# Binder Recognition on a Pentapeptide Repeat Protein from *Listeria*: A Case Study

The target was a pentapeptide repeat-containing protein from *Listeria*, possibly one domain of it. Proteins of this family wind into a right-handed β-helix, with stacked strands that form flat faces.

Target sequence: MKKITAPRIPDGDLVVYPDDTYMIEDIGEITEKIFKRTTLTGEIFEHFNLEIVVFDGCVFDSVSLVGVNLTDVIFRNCDLSNLDLMGAVIHRVRFENCKLIGVNFSDGTLRNCVFTDCYADYIAFRYANLKWVSFESGAYTNSDFSGAQLVDTYLERLDLNKAQFLNCALSGVDISTCIFESITALPQDLKGVSIDYSHAPALMPLFGIRVK

The binder was a helical minibinder of 93 residues.

Starting design: GREEREKMLGAVKEKIKIGDSLNREELEEVARVMKSHLADEPDTEEVREIKRLFNKAISPRLKEPNKEIFRKALEMKKDLLEELIATGAEPES

Structure prediction before any mutation:
């Protein structure tokens, strides 16, 4: 199993942020900052570069992250629900115990990312490119991976009920620890997937086979 | 959607070949594609700087995209840009 590279956060204390200065002359860069228990309302971070940033206990309300670059970032105990990260490029990022309901990573590029204990129903990765990504324990019902590319990407202990994998090859992916009553996929998408034997009845309809 | 983005990328490739100017939306798509490909390279300081330059050049806080910064980012990875242009162009058979 490939080890996923962790965010590279300096050992010293990060500067607590925000104050009013992060918006002034810096056109799109936030570096070496920690946001603690902050509600970010109406902020426009489109095409920003966030590097070495920790969000701890934050709520993002009406914030846009379209096209953002995230490098060495941790979201811990945050509510990012319905955020738009379309086209984002994220590298070495952690989402720990976050609400990610309806978050949009469509057309995104994810490398060395781990999602742990997240509540991510309706999260979207349409046409996203994921490499070295792990989803570890969480709710991912109605999630959308349609058209996504998954390379060295792990789905562990997830609720995947009603998840969509159309045109998303699951070759080499192990979903045996996940639960679902149904998923949407084409037979060719399932080639090479690893399942628990108890999953087989739920998958047979995708091959035109009814299980009584 | 995705089909519209693919059509835009095709038009952008033609404009680049003939030296035509790109509008903000076209620059944003080039930046997205270039950054996505850069994510497959080792995460060096050079790669990080290139990604930063693309985002700085197209920042929505700018009245106009900074084309000099954008060109600098493209030149730092000129081989990748040439590959992207070439993959969409098929000579008449």
């Amino acid at each position: 199993m490939k080890k996923i590279t962790a965010p590279r956060i300096p050992d010293g204390d990060l500067v607590v942020y925000p104050d009013d200065t992060y918006m002034i002359e810096d056109i799109g860069e936030i570096t070496e900052k920690i946001f603690k228990r902050t509600t970010l309302t109406g902020e426009i971070f489109e095409h920003f570069n966030l590097e070495i940033v920790v969000f701890d206990g934050c709520v993002f309300d009406s914030v846009s992250l379209v096209g953002v670059n995230l490098t060495d970032v941790i979201f811990r105990n945050c509510d990012l629900s319905n955020l738009d990260l379309m086209g984002a490029v994220i590298h070495r990022v952690r989402f720990e115990n976050c609400k990610l309901i309806g978050v949009n990573f469509s057309d995104g590029t994810l490398r060395n990312c781990v999602f742990t204990d997240c509540y991510a129903d309706y999260i979207a990765f349409r046409y996203a490119n994921l490499k070295w990504v792990s989803f570890e324990s969480g709710a991912y019902t109605n999630s959308d991976f349609s058209g996504a590319q998954l390379v060295d990407t792990y789905l562990e202990r997830l609720d995947l009920n009603k998840a969509q994998f159309l045109n998303c090859a699951l070759s080499g992916v192990d979903i045996s620890t996940c639960i679902f009553e149904s998923i949407t996929a084409l037979p060719q998408d399932l080639k090479g997937v690893s399942i628990d034997y108890s999953h087989a009845p739920a998958l047979m309809p995708l091959f035109g086979i009814r299980v009584k | 959607g995705r089909e519209e983005r693919e059509k835009m990328l095709g038009a952008v490739k033609e404009k680049i070949k003939i030296g035509d100017s790109l509008n903000r939306e076209e620059l944003e798509e080039v930046a997205r594609v270039m950054k996505s490909h850069l994510a497959d390279e080792p995460d060096t300081e050079e790669v990080r700087e290139i990604k930063r330059l693309f985002n700085k050049a197209i920042s929505p806080r700018l009245k106009e995209p900074n084309k000099e910064i954008f060109r600098k980012a493209l030149e730092m990875k000129k081989d990748l840009l040439e590959e992207l242009i070439a993959t969409g162009a098929e000579p008449e058979s």

Every structure and every verdict on binding below was computed from modeled complexes of target and binder; nothing was measured.

In the modeled complex, the binder's second and third helices carried most of the interface. On helix 2, Lys35 hydrogen-bonded to target Asn69 and the backbone of target Gly67, Ser36 to target Thr109, and Asp40 formed a salt bridge with target Arg111. On helix 3, Arg52 and Lys56 paired with target Glu51 and Glu29, while the Asn55 side chain bonded to the backbone of target His47, Phe48 and Gly67. Ile58, Pro60 and Arg61 extended the contact along target Glu46, His47 and Phe48. Helix 1 added Arg5, paired with target Asp107. One feature looked awkward: binder Arg48 lay close to target Arg8 and Arg92, which carry the same charge.

This design was the first parent. Each candidate below was compared with the parent of its moment.

## Leucine in place of Asn55, glutamate in place of Lys56

My reading of leucine in place of Asn55 with glutamate in place of Lys56 was a probable large loss in affinity, and the parent was kept. Both residues sit on helix 3. Asn55 had bonded to three backbone positions and rested against target His47; Lys56 had paired with target Glu29. The model gave no trustworthy pose for the candidate. A likely reason is polarity and charge: leucine cannot hydrogen-bond through its side chain, and glutamate would face Glu29 with like charge.

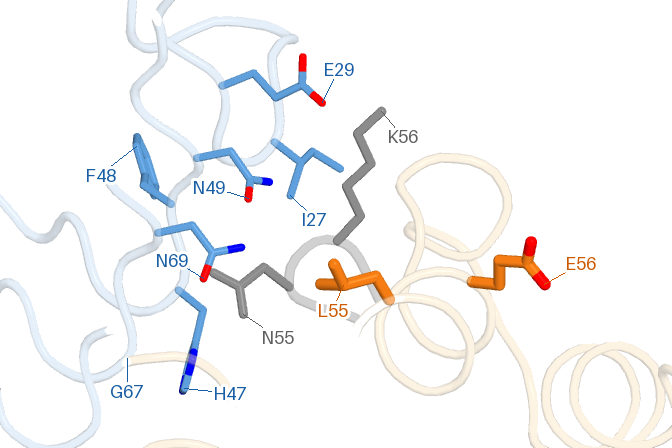
Leucine in place of Asn55 and glutamate in place of Lys56 (old side chains gray, new ones orange), near target Glu29, His47, Phe48 and Gly67 (blue). In every panel, a dashed line is a polar contact in that particular model; the description keeps to bonds found in a majority of the models.

## Threonine in place of Lys51, asparagine in place of Arg52

With threonine in place of Lys51 and asparagine in place of Arg52, predicted binding fell steeply, so the parent stood. In helix 3 of the parent, Lys51 used its backbone to bond to target Asn69, while Arg52 lay against target Asn49 and paired with Glu51. The candidate's placement was too uncertain to read. Asparagine has no charge to offer Glu51, which may have contributed; the effect of threonine cannot be separated.

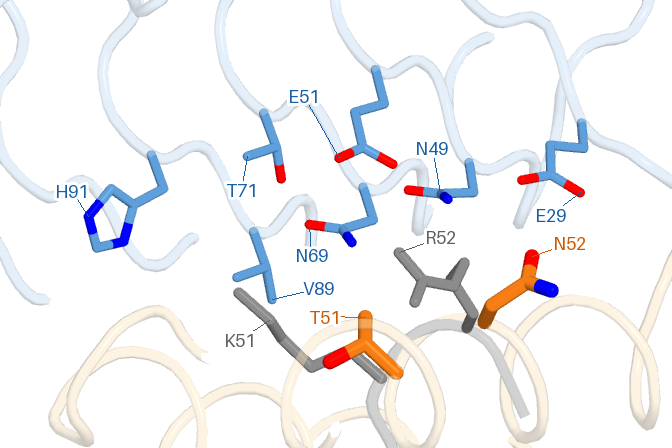
Threonine in place of Lys51 and asparagine in place of Arg52, with target Asn49, Glu51 and Asn69.

## Threonine in place of Ala39, tyrosine in place of Arg61

Recorded as a variant, threonine in place of Ala39 with tyrosine in place of Arg61 drew a predicted verdict of strongly destabilizing for binding. The parent was unchanged. Ala39, on helix 2, had only brushed target Val89, Thr109 and Arg111; Arg61, in the loop after helix 3, had rested on target Phe48. No reliable pose emerged. The lost contacts were modest, and they do not explain so large a fall.

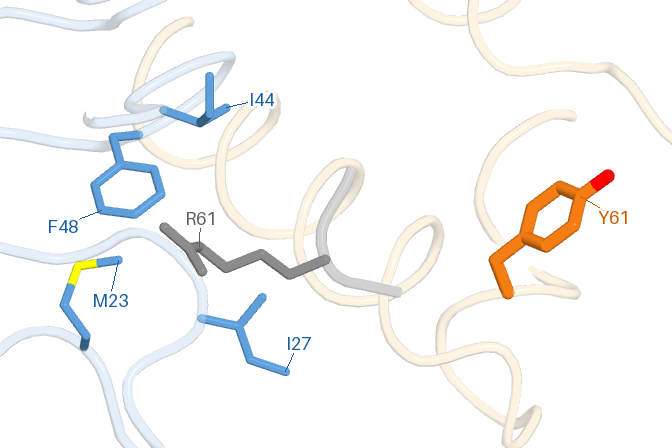
Tyrosine in place of Arg61, with target Met23, Ile27, Ile44 and Phe48.

## Alanine in place of Lys51, methionine in place of Ile58

Alanine in place of Lys51 together with methionine in place of Ile58 probably impaired binding, and the parent was retained. Lys51 had made its backbone bond to target Asn69, and Ile58, at the end of helix 3, had packed against target His47. The new complex could not be placed with confidence. Alanine still has a backbone and methionine is still hydrophobic, so the contacts alone do not account for the predicted loss.

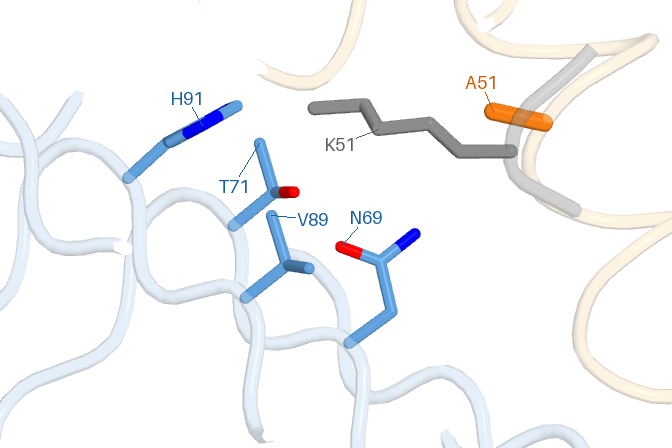
Alanine in place of Lys51, with target Asn69, Thr71, Val89 and His91.

## Tryptophan in place of Lys35, tyrosine in place of Lys51, leucine in place of Arg61

My reading of tryptophan in place of Lys35, tyrosine in place of Lys51 and leucine in place of Arg61 was a probable large loss in affinity. The parent carried on. Lys35 had been a versatile helix 2 contact, bonding to target Gly67 and Asn69 while packing on Val89. Lys51 had its backbone bond to Asn69, and Arg61 its contact with Phe48. The candidate's pose was not dependable. Three positively charged side chains disappeared at once, a plausible burden beside an acidic patch, but no single mutation can be blamed.

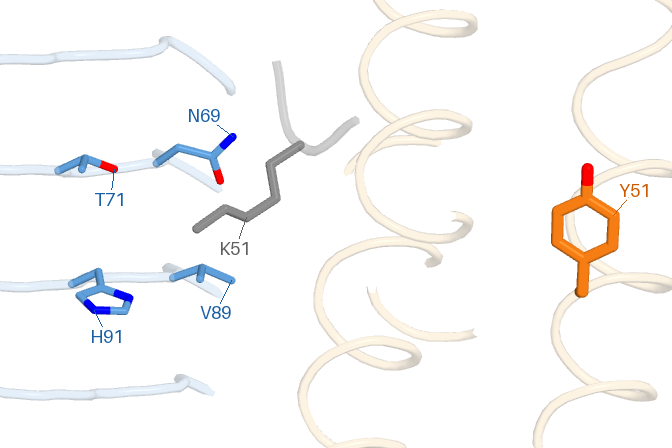
Tyrosine in place of Lys51, with target Asn69, Thr71, Val89 and His91.

## Lysine in place of Arg5, glutamine in place of Asn55

With lysine in place of Arg5 and glutamine in place of Asn55, predicted binding fell, and the parent remained. Arg5, on helix 1, had paired with target Asp107; Asn55 had bonded to the backbone of target His47, Phe48 and Gly67. The model could not fix the candidate's position. Lysine preserves the positive charge and glutamine the amide, so the chemistry was conservative. Glutamine's extra length may have suited the close backbone contacts poorly.

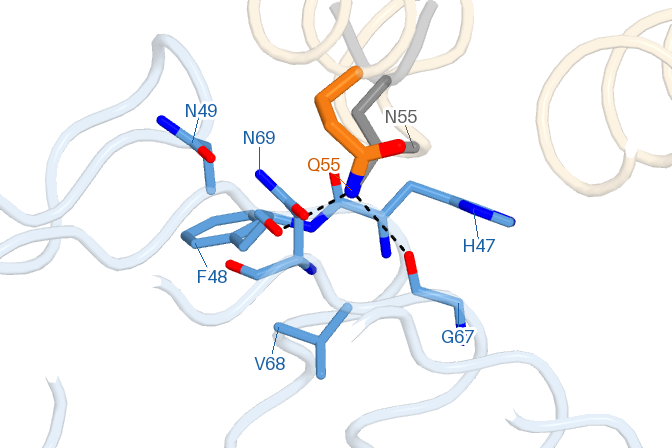
Glutamine in place of Asn55, with target His47, Phe48, Gly67 and Asn69.

## Arginine in place of Lys56, leucine in place of Ile58, glutamine in place of Ser93

Recorded as a variant, arginine in place of Lys56, leucine in place of Ile58 and glutamine in place of Ser93 drew a predicted verdict of stabilizing for binding. This candidate became the new parent, carrying all three mutations forward. Arg56 kept the salt bridge with target Glu29, and Leu58 still packed on target His47. At the chain's end, neither Ser93 nor Gln93 held a steady contact. The substitutions preserved charge and hydrophobicity, but the contacts do not show where the gain arose.

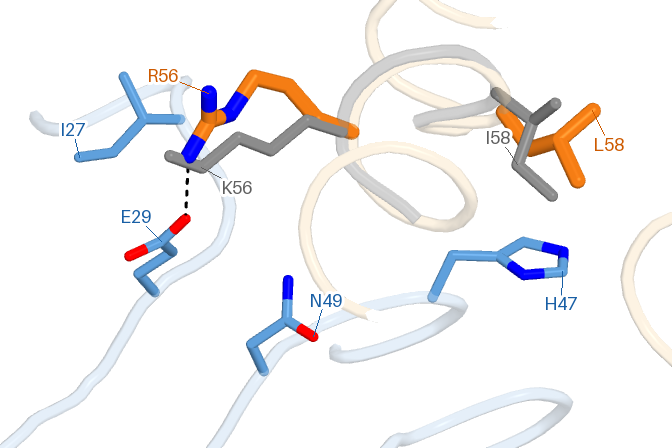
Arginine in place of Lys56 and leucine in place of Ile58, with target Ile27, Glu29, His47 and Asn49.

## Leucine in place of Gly19, lysine in place of Pro60

Leucine in place of Gly19 together with lysine in place of Pro60 probably impaired binding severely, leaving the parent in place. Gly19, on helix 1, had no steady target contact; Pro60, in the loop after helix 3, had packed on target Glu46. The candidate had no pose worth interpreting. Lysine's charge should be compatible with Glu46, so simple electrostatics offers no explanation.

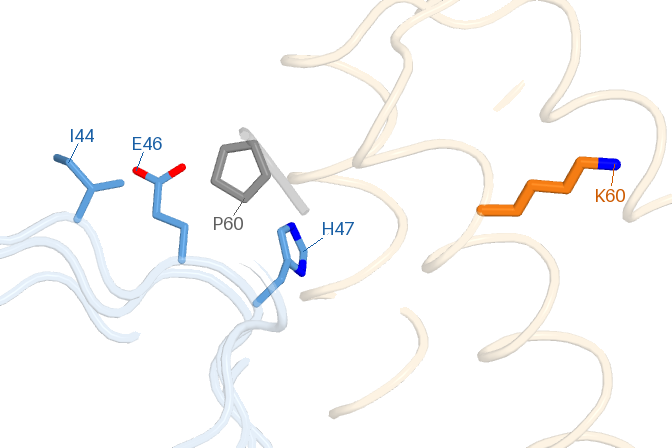
Lysine in place of Pro60, with target Ile44, Glu46 and His47.

## Valine in place of Ser59, lysine in place of Arg61, glutamate in place of Lys63

My reading of valine in place of Ser59, lysine in place of Arg61 and glutamate in place of Lys63 was a probable large loss in affinity. The parent was not replaced. All three sit in the loop after helix 3, where only Arg61 had touched the target, at Phe48. The new arrangement was left unresolved. Since lysine keeps arginine's charge and the other two positions lacked steady contacts, the interface does not explain the result.

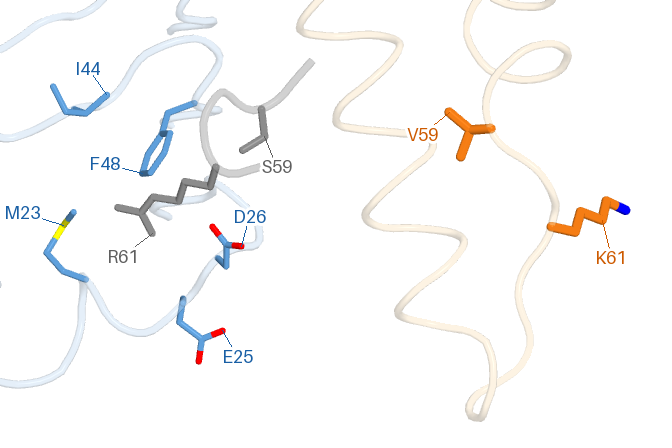
Lysine in place of Arg61 and valine in place of Ser59, with target Met23, Glu25, Asp26 and Phe48.

## Aspartate in place of Glu28, phenylalanine in place of Arg56

With aspartate in place of Glu28 and phenylalanine in place of Arg56, predicted binding fell sharply; the parent held its place. This time the pose could be read. On helix 2, Asp28 grazed target His47 just as Glu28 had. On helix 3, Phe56 lost the salt bridge with target Glu29 and only skimmed Ile27, Gly28, Glu29 and Asn49. An uncharged aromatic ring cannot replace a positive charge opposite glutamate, which probably contributed to the loss.

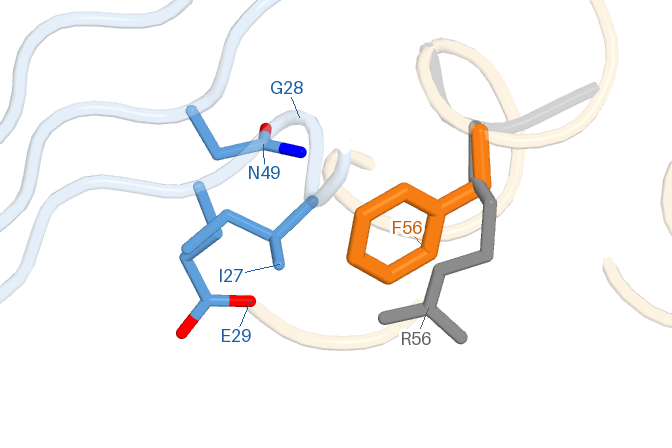
Phenylalanine in place of Arg56, with target Ile27, Gly28, Glu29 and Asn49.

## Proline in place of Lys35, methionine in place of Ala39, serine in place of Arg48

Recorded as a variant, proline in place of Lys35, methionine in place of Ala39 and serine in place of Arg48 drew a predicted verdict of destabilizing for binding. The parent was kept. The binder shifted on the target. Pro35 still packed on target Val89 but lost the bonds to Gly67 and Asn69. Met39 gained contact with target Asn129, Leu130 and Lys131, including a backbone bond to Lys131. Ser48 escaped the neighboring arginines, bonding to Asn69 through its backbone and to Thr71.

Elsewhere, Leu38 and Glu41 gained backbone bonds to target Arg111, and Thr44 packed on His91. Ser36 lost its bond to Thr109, Asp40 its salt bridge with Arg111, and Asp43 its contact with His91. The new contacts apparently did not repay the lost polar and charged ones.

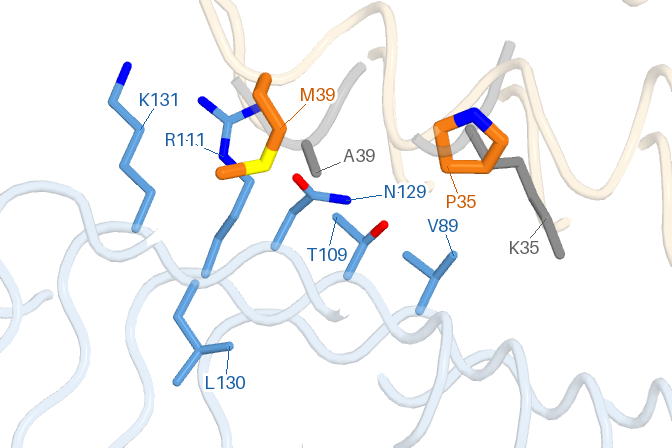
Proline in place of Lys35 and methionine in place of Ala39, with target Val89, Thr109, Arg111 and Lys131.

## Tyrosine in place of Asp40, glutamine in place of Leu58, lysine in place of Arg61

Tyrosine in place of Asp40, glutamine in place of Leu58 and lysine in place of Arg61 probably impaired binding severely, and the parent persisted. Asp40, on helix 2, had paired with target Arg111; Leu58 had packed on target His47, and Arg61 on Phe48. No credible pose was obtained. Replacing aspartate with tyrosine removes the negative charge facing Arg111, a plausible part of the loss, though the three mutations were not separated.

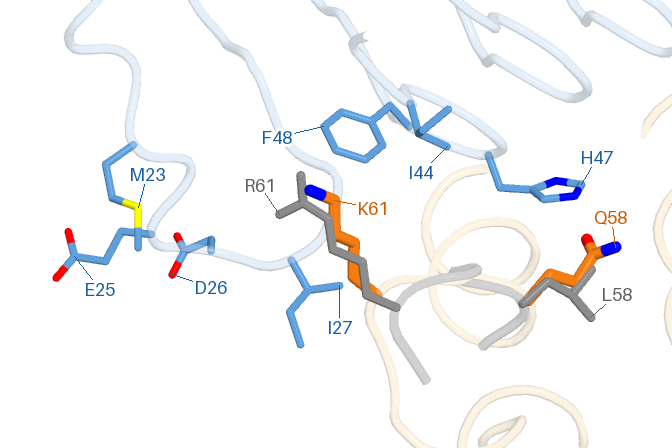
Glutamine in place of Leu58 and lysine in place of Arg61, with target Asp26, Ile27, His47 and Phe48.

## Glutamate in place of Arg52, valine in place of Arg61

My reading of glutamate in place of Arg52 with valine in place of Arg61 was a probable large loss in affinity, so the parent endured. Arg52 had packed on target Asn49 and paired with Glu51, while Arg61 had rested on Phe48. The model offered no firm placement. Glutamate would set like charge against Glu51, a likely penalty, although valine's share is unknown.

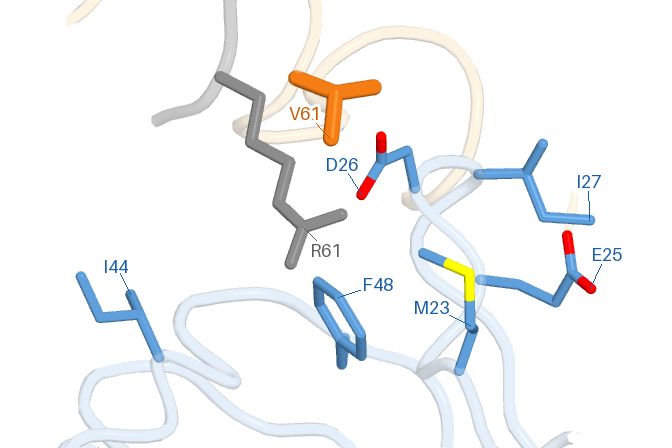
Valine in place of Arg61, with target Met23, Asp26, Ile44 and Phe48.

## Histidine in place of Arg52, tyrosine in place of Arg61

With histidine in place of Arg52 and tyrosine in place of Arg61, predicted binding fell steeply, and the parent was unaltered. The same two contacts were at stake: Arg52 with target Asn49 and Glu51, and Arg61 with Phe48. The candidate's pose remained doubtful. Histidine is usually mostly uncharged near neutral pH, so it would probably be a weaker partner for Glu51.

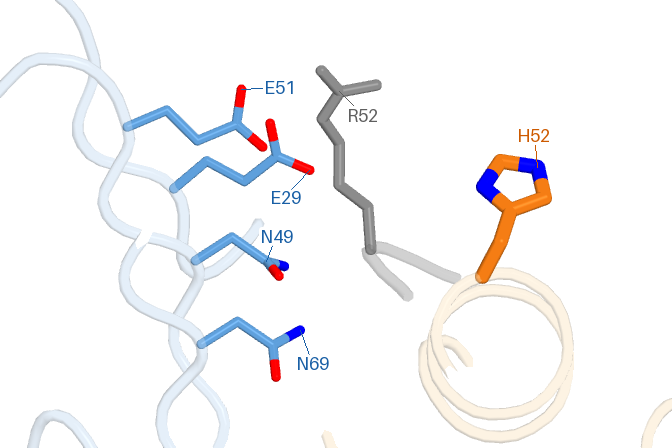
Histidine in place of Arg52, with target Glu29, Asn49, Glu51 and Asn69.

## Lysine in place of Arg61, arginine in place of Glu83

Recorded as a variant, lysine in place of Arg61 with arginine in place of Glu83 drew a predicted verdict of strongly stabilizing for binding. This candidate became the parent, with both mutations carried forward. Lys61 gave up the contact with target Phe48 and merely approached Asp26. Arg83, on helix 4, had no steady target contact, like Glu83 before it.

Other changes appeared at a distance. Ser36 now packed on target Thr109, and Gln93 bonded to the backbone of target Lys3 and packed on Trp132, while Arg5 lost its salt bridge with Asp107. The added contacts may account for part of the gain, but neither mutation was isolated.

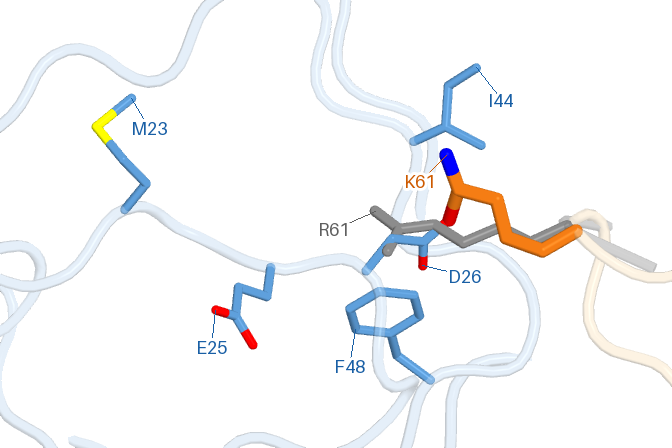
Lysine in place of Arg61, with target Met23, Glu25, Asp26 and Phe48.

## The final design

The last parent was the best design overall, with predicted binding far stronger than the start. It carried arginine at 56, leucine at 58, lysine at 61, arginine at 83 and glutamine at 93.

Final design: GREEREKMLGAVKEKIKIGDSLNREELEEVARVMKSHLADEPDTEEVREIKRLFNRALSPKLKEPNKEIFRKALEMKKDLLERLIATGAEPEQ

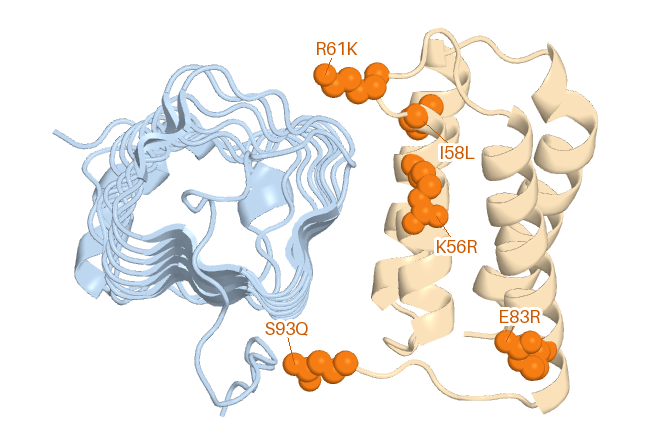
The whole final complex, with the target pale blue, the binder pale orange, and the side chains that differ from the start shown as orange spheres.

## What this target wants from a binder

The predictions favored a binder that matched the target's charges. Positions 52 and 56 called for positive side chains opposite target Glu51 and Glu29. Every candidate that removed either charge fared worse, though always with a companion mutation. Asp40 and Asp43 supplied the opposite charge to target Arg111 and to Arg8 and Arg92; only Asp40 was replaced, and not alone.

Position 35 favored a long, positively charged side chain able to hydrogen-bond near Gly67 and Asn69 while packing on Val89. Position 55 favored asparagine: neither leucine nor the longer glutamine succeeded, again in combinations. Ser36 offered a small polar contact to Thr109. Position 58 appeared to want a compact hydrophobic side chain against His47, with leucine present in both improved designs.

Position 51 resists a simple rule, because its contact came from the backbone, yet all three substitutions there appeared in losing combinations. Position 61 tolerated lysine in the final design despite two earlier losing combinations, so the Phe48 contact seemed dispensable. Gln93 offered a useful polar contact near Lys3, Asn112 and Trp132.

The predictions advise against placing acidic side chains beside Glu29 or Glu51, or trading the Lys35 bonds for bulk or proline. Arg48 still lay near target Arg92, an unresolved clash of like charge; serine there was tried only alongside other mutations, so its own merit remains open.